# Binding a strand edge of archaeal ribosomal protein S17

An exposed β-strand poses a double problem: a partner must satisfy its backbone hydrogen bonds while accommodating the side chains around it. On the archaeal 30S ribosomal protein S17, the site mixed aromatic rings with long, charged side chains. All structures and binding effects described here were computed, and none was measured.

Target sequence: MRGQILEGTVVSDKAERTVTVERSFYKFIRKYERYEKRKSKIKAHKPDCIEVRVGDTVKIAECRPLSKTKNFVVVEVKGEE

Starting minibinder: PHVSRRMRELMVSRMMDWIDRNMGEGYLSERQVRTILEIILESMAEGHVEFHRVRSEFRRRRSSYRYVSFRAMSGLIDIIVDVYMNQ

Predicted complex (target, then binder):
Amino acid sequence: MRGQILEGTVVSDKAERTVTVERSFYKFIRKYERYEKRKSKIKAHKPDCIEVRVGDTVKIAECRPLSKTKNFVVVEVKGEE
Amino acid sequence: PHVSRRMRELMVSRMMDWIDRNMGEGYLSERQVRTILEIILESMAEGHVEFHRVRSEFRRRRSSYRYVSFRAMSGLIDIIVDVYMNQ
């Protein structure tokens, strides 16, 4: 796979062939010299061959934009939280 | 980030206490907690602590059968960052 590989938790699977994946992280903010907790949500395409459920940990890979807001695809389900 | 030996021991103590209370006694050994601490500190030195990446790296280093729940890992990361920022 070329492009960025990320991991996250599926928080929504309501849209057709699309899952919303949430990532949580701390980022060091140099201006304040402190860590800030952040969350981001990424829409990823769910291939027909991969069964994904809310709560699953998944790997997603960056791909060509499939829509305006969807440029990732689920490549692996890492199992239960 | 630079963390003294004394601070590391405090962090281990806080992590063990939290795990025992919230996940159950024996959920993680002290050895496992120390490994998780090192991974978290390495990520902090990079300026970015991604929760799932810490969990995946721990699983990779231990090649173990057991997958630490996201709830547990999140709690441990929160504790370490909090201890670090309030020293």

In the starting model, binder Gly47, Val49 and Phe51 paired with the backbone of target Phe28, Tyr26 and Ser24. The binder's third helix lay by target Glu7 and Thr9, and its fourth covered target Tyr26 and Tyr35. In each round, a script changed the best binder so far, called the template.

## 1. G47Y, V49L and E50Y

With G47Y, V49L and E50Y applied, binding was predicted to weaken greatly. Binder Tyr47 and Leu49 preserved the backbone pairing, and Tyr47 reached target Arg30. In the binder's strand, Tyr50 rested against target Arg23 and Phe25 but gave up the salt bridge from Glu50 to Arg23. Binder Tyr67 also left target Glu81. These differences did not clearly explain so large a loss.

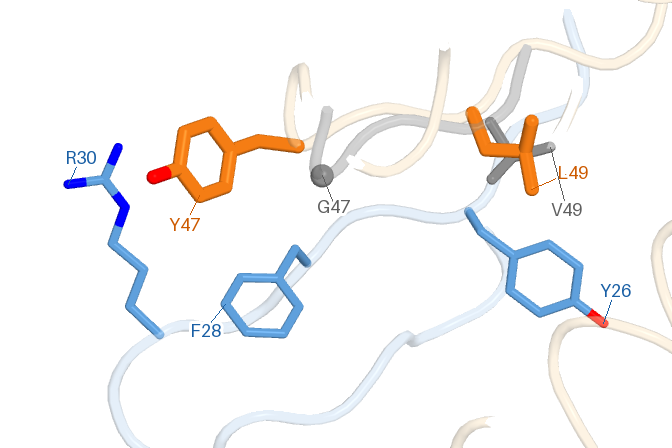
G47Y and V49L beside target Tyr26, Phe28 and Arg30, with old side chains gray, new ones orange and target residues blue. These views use one predicted model apiece and draw its polar contacts as dashes; some don't hold up in repeat predictions, and the text doesn't count them.

## 2. F70M, D78G and Y84A

F70M, D78G and Y84A rendered the modelled binder far less sticky, with no reliable placement on the target. In the fourth helix, Phe70 had only grazed the target, but Asp78 had bonded to target Tyr26 and Lys37, and Tyr84 had covered target Tyr35. Glycine and alanine could supply neither the charge nor the ring, and glycine may also have loosened the helix.

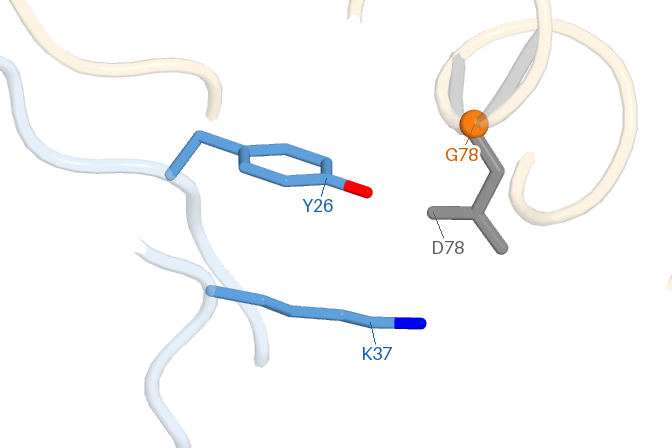
D78G, laid onto the template's pose, near target Tyr26 and Lys37.

## 3. H48L, F51Y and R59D

No appreciable effect on affinity was expected from H48L, F51Y and R59D. Binder Leu48 touched target Phe25 as histidine had, and Tyr51 kept the contacts of Phe51 while adding a hydrogen bond to target Lys37. Asp59 removed a positive charge near target Lys78 but found no partner, and binder Tyr67 lost target Glu81. The template was retained.

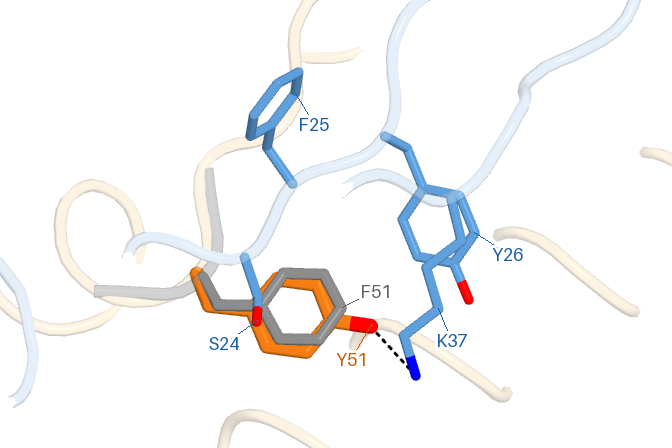
F51Y among target Ser24, Phe25, Tyr26 and Lys37.

## 4. E50W

Against the template, E50W likely won on binding. Binder Glu50 had formed a salt bridge with target Arg23 and touched Phe25, whereas Trp50 lay across target Arg23, Phe25 and Ser40. Binder His48 gained target Lys27, while binder Ser56 lost its hydrogen bond to target Glu7. The broad indole, well suited to lying against arginine and aromatic rings, apparently outweighed the exposed ion pair. This variant became the template.

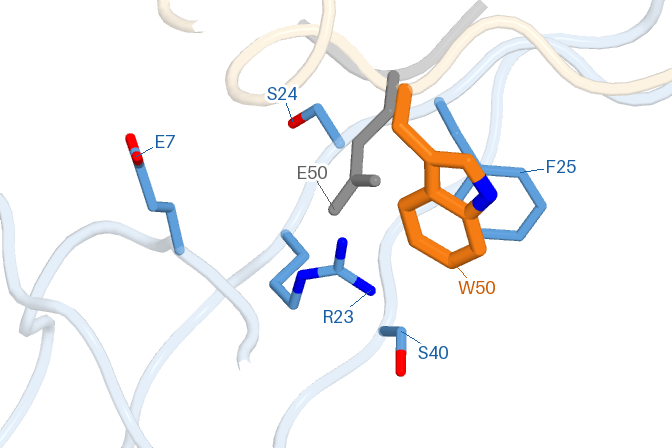
E50W with target Glu7, Arg23, Ser24, Phe25 and Ser40.

## 5. H52Y and R53E

Predicted binding by the H52Y and R53E variant surpassed that of the template. In the third helix, Tyr52 kept histidine's contacts with target Glu7, Gly8, Thr9 and Thr57 and added a hydrogen bond to Thr57. Arg53 had lacked a steady partner, but Glu53 paired with target Arg23, plausibly replacing the ion pair surrendered at position 50. Binder Arg55 gained a salt bridge to target Glu7, although it also neared the positive Lys78. Both changes were carried forward, their separate contributions unknown.

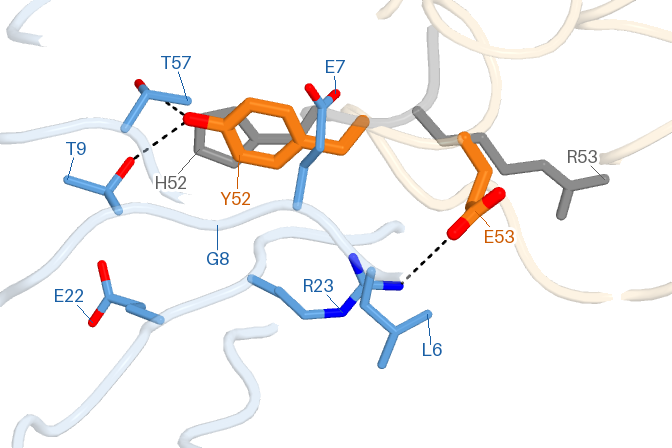
H52Y and R53E near target Glu7, Gly8, Thr9, Arg23 and Thr57.

## 6. H48L, W50L and Y84F

Once H48L, W50L and Y84F were introduced, the computed association weakened sharply. Binder Leu48 and Phe84 preserved their predecessors' contacts, but Leu50 reached only target Phe25. Binder Phe51 lost its backbone bond to target Ser24, Tyr52 its bond to Thr57, and Glu53 its salt bridge to Arg23. The smaller side chain at position 50 may have left these neighbours poorly supported.

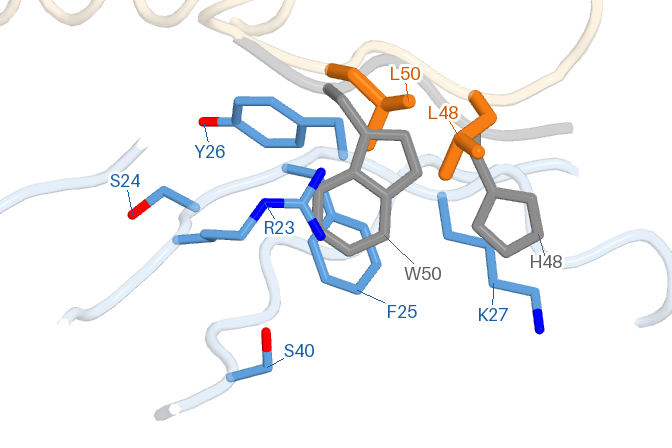
W50L and H48L near target Arg23, Phe25, Lys27 and Ser40.

## 7. E53W, R55N and D78W

E53W, R55N and D78W left the binder with much weaker predicted adhesion and no dependable pose. Binder Glu53 had paired with target Arg23, Arg55 with Glu7 and Glu81, and Asp78 with Lys37. Neutral replacements could sustain none of these salt bridges, and the bulky tryptophans may have added crowding.

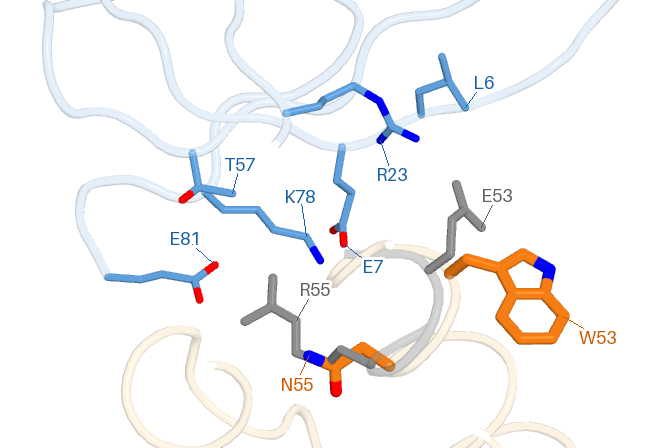
R55N and E53W, laid onto the template's pose, near target Glu7, Arg23 and Glu81.

## 8. W50D

The expected effect of W50D on affinity was detrimental. Binder Asp50 formed a salt bridge with target Arg23 but abandoned Phe25 and Ser40. Binder His48 also lost target Lys27, and Tyr52 lost Thr57. Like round 4, this single change suggested that broad coverage mattered more here than complementary charge.

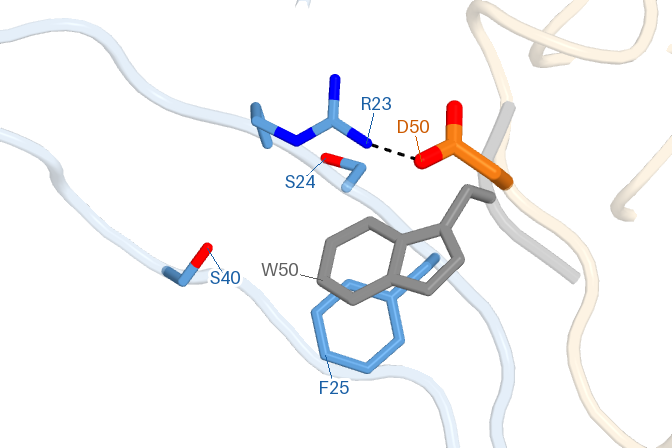
W50D with target Arg23, Ser24, Phe25 and Ser40.

## 9. F51Y and D78H

Compared with the template, F51Y and D78H likely lost on binding by a wide margin. The binder adopted a different pose, in which Tyr51 had no steady contact and His78 met target Phe28 and Tyr35 instead of Tyr26 and Lys37. Because Tyr51 had been accommodated in round 3, suspicion fell on the loss of Asp78, although the backgrounds differed.

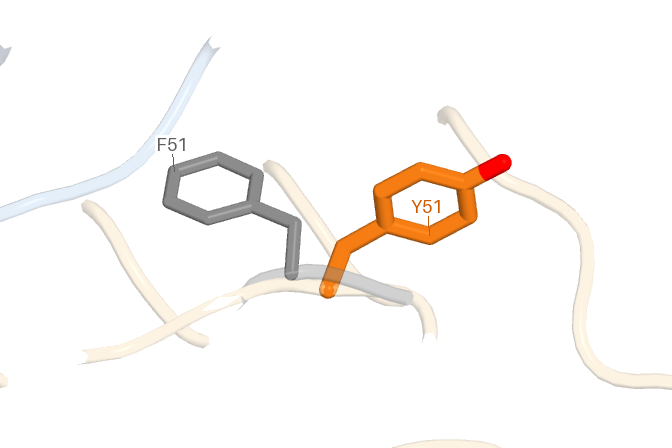
F51Y, with the old binder laid onto the new pose and no target residue close enough to draw.

## 10. H48F, V49I and W50F

Modelled binding by the H48F, V49I and W50F variant trailed that of the template. Binder Phe48 kept target Phe25 and Lys27, Ile49 added target Tyr35, and Tyr67 regained target Glu81. However, Phe50 touched only target Phe25, and binder Tyr52 lost its hydrogen bond to target Thr57. A single ring seemed too small to span the surface that tryptophan had covered.

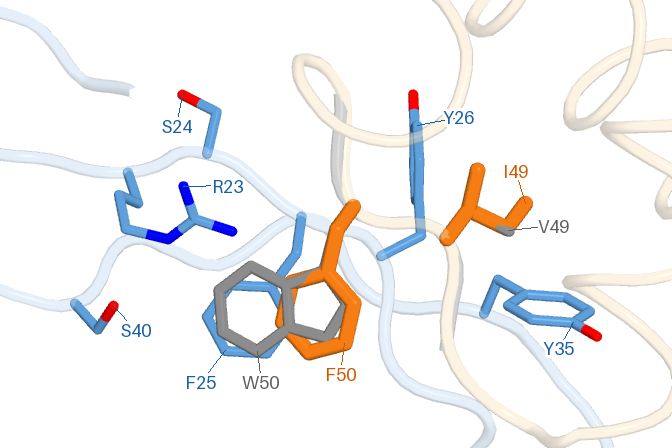
V49I and W50F near target Arg23, Phe25, Tyr26, Tyr35 and Ser40.

## 11. D20E, V49I and W50D

When D20E, V49I and W50D were combined, binding was expected to weaken markedly. Binder position 20, in the first helix, remained without a steady target contact, and Ile49 held target Tyr26 as valine had. Asp50 again traded coverage for a salt bridge to target Arg23, with the same neighbouring losses as in round 8, while binder Tyr67 gained target Glu81. The contacts did not explain why this decline was steeper.

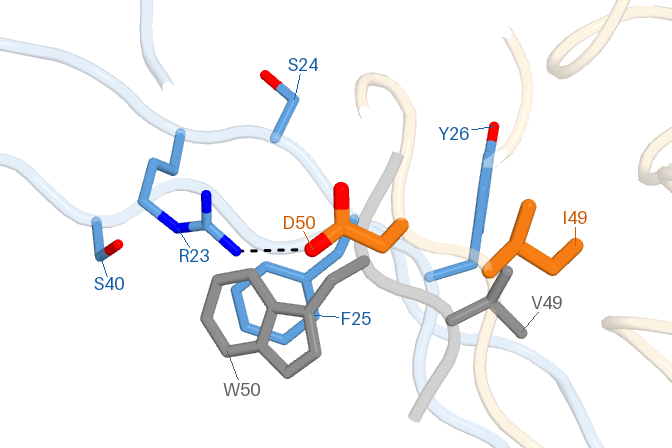
W50D and V49I near target Arg23, Phe25, Tyr26 and Ser40.

## 12. F51W, R55P and D78G

F51W, R55P and D78G made the binder far less adherent in the prediction, and its position became uncertain. Binder Phe51 had nestled against target Ser24, Phe25, Tyr26 and Lys37, where tryptophan may have fitted poorly. Proline and glycine removed the salt bridges of binder Arg55 and Asp78, and both residues tend to destabilise helices.

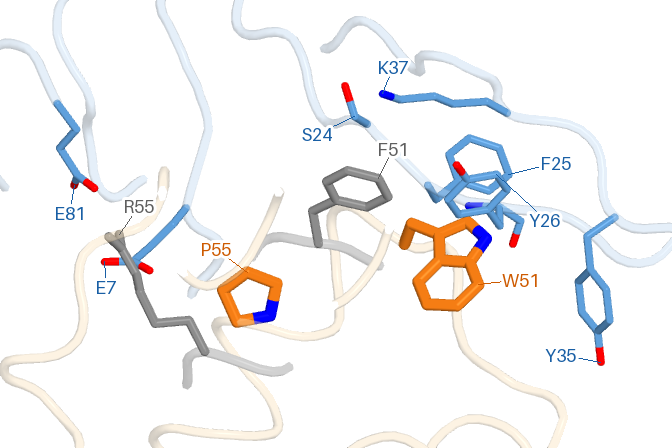
F51W and R55P, laid onto the template's pose, near target Glu7, Ser24, Tyr26, Lys37 and Glu81.

## 13. W50Y and M85L

The computed effect of W50Y and M85L on affinity was severely detrimental, and no trustworthy pose emerged. Tyrosine offered less surface than binder Trp50, while branched leucine lacked the flexible reach of Met85, which had lain against target Arg34 and Tyr35. Either conservative-looking change could have been responsible.

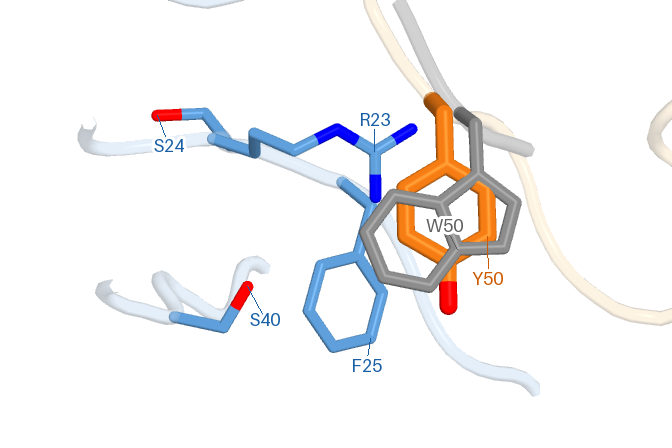
W50Y with target Arg23, Ser24, Phe25 and Ser40.

## 14. V49Y and W50H

Against the template, V49Y and W50H likely lost heavily on binding, leaving the complex poorly defined. Binder Val49 had both paired with and leaned on target Tyr26, and a bulky ring may have disturbed that fit. Histidine, smaller and more polar than Trp50, probably could not cover the same patch.

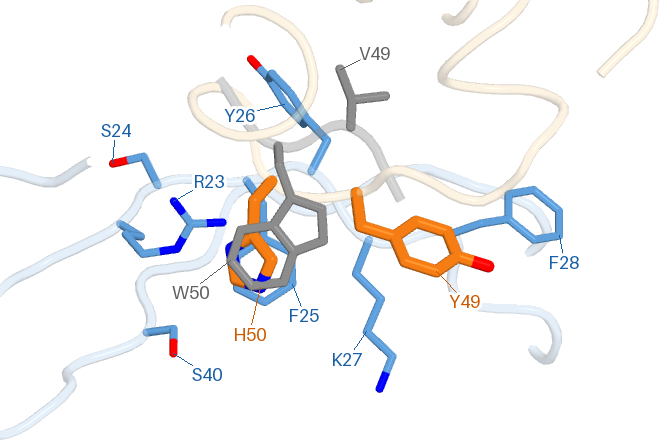
W50H and V49Y, laid onto the template's pose, near target Arg23, Phe25, Tyr26 and Phe28.

## 15. S69T and I77S

Predicted binding by the S69T and I77S variant fell far below that of the template, without a credible pose. Binder Ser69, in a loop, had merely brushed target Glu81, whereas Ile77 had pressed against target Tyr26 from the fourth helix. Replacing that hydrophobic support with a small, polar serine was the likelier cause, though it was not tested alone.

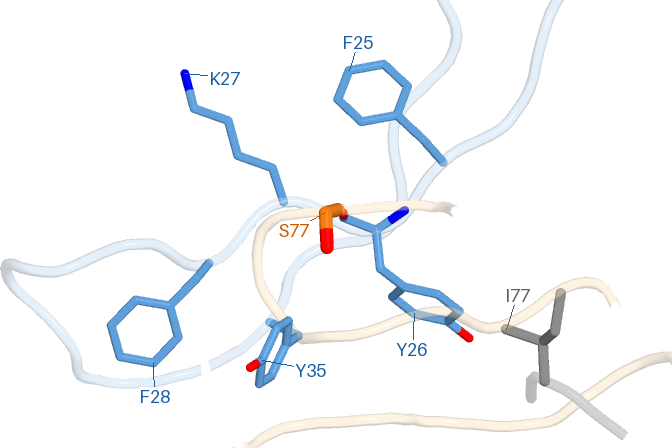
I77S, laid onto the template's pose, near target Tyr26, Phe28 and Tyr35.

## 16. D20E, H48K and F70I

With D20E, H48K and F70I applied, binding was predicted to strengthen. Binder Glu20 made no steady contact, and Lys48 lay against target Phe25 and Lys27 as histidine had, presumably through its aliphatic stem. Ile70 preserved the packing and backbone hydrogen bond of Phe70 with target Glu81, which binder Tyr67 now touched again. Such similar contacts left the gain largely unexplained, and all three changes were kept.

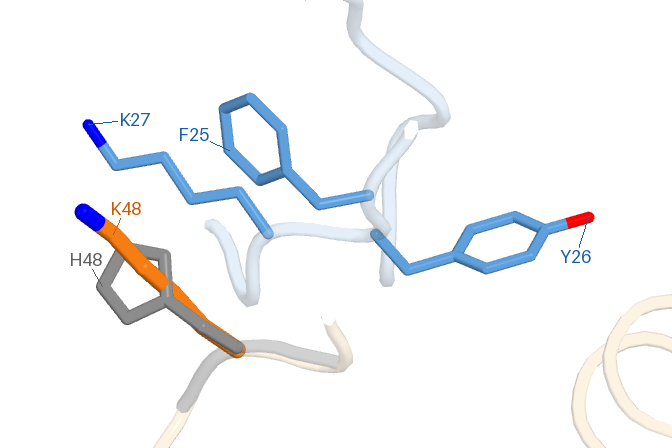
H48K beside target Phe25, Tyr26 and Lys27.

## What the predictions favored

The best design carried D20E, H48K, E50W, H52Y, R53E and F70I. Its interface was modelled with confidence, and its predicted binding far exceeded that of the starting design.

Final sequence: PHVSRRMRELMVSRMMDWIERNMGEGYLSERQVRTILEIILESMAEGKVWFYEVRSEFRRRRSSYRYVSIRAMSGLIDIIVDVYMNQ

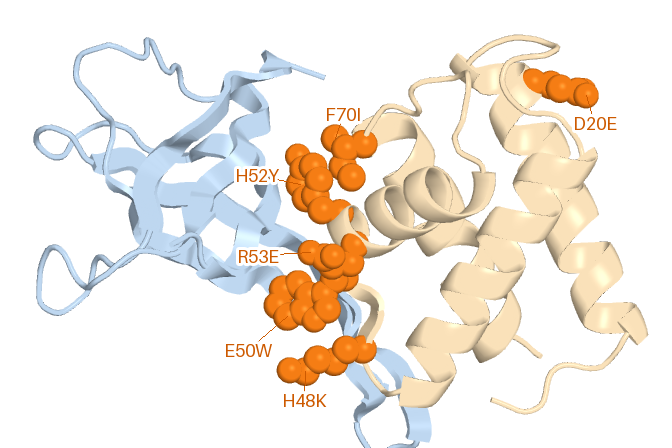
The final complex, with the target pale blue, the binder pale orange and side chains that differ from the start as orange spheres.

The predictions favored a binder that paired with the backbone of target Ser24, Tyr26 and Phe28, with compact Val49 and aromatic Phe51 against Tyr26. The clearest preference was for tryptophan at binder position 50, the only residue there seen to span target Arg23, Phe25 and Ser40. Position 48 was more permissive.

Around this core, the favored design placed Tyr52 by target Thr9 and Thr57, acidic Glu53 by target Arg23, and basic Arg55 by target Glu7 and Glu81. Its fourth helix covered target Tyr26 and Tyr35 with Ile77, Val81, Tyr84 and Met85, while Asp78 bonded to target Tyr26 and Lys37.

The predictions argued against smaller side chains at position 50, even acidic ones. They also disfavored replacing Asp78, removing hydrophobic bulk from the fourth helix's contact face, and putting glycine or proline into the interface helices, although that evidence came only from combined changes.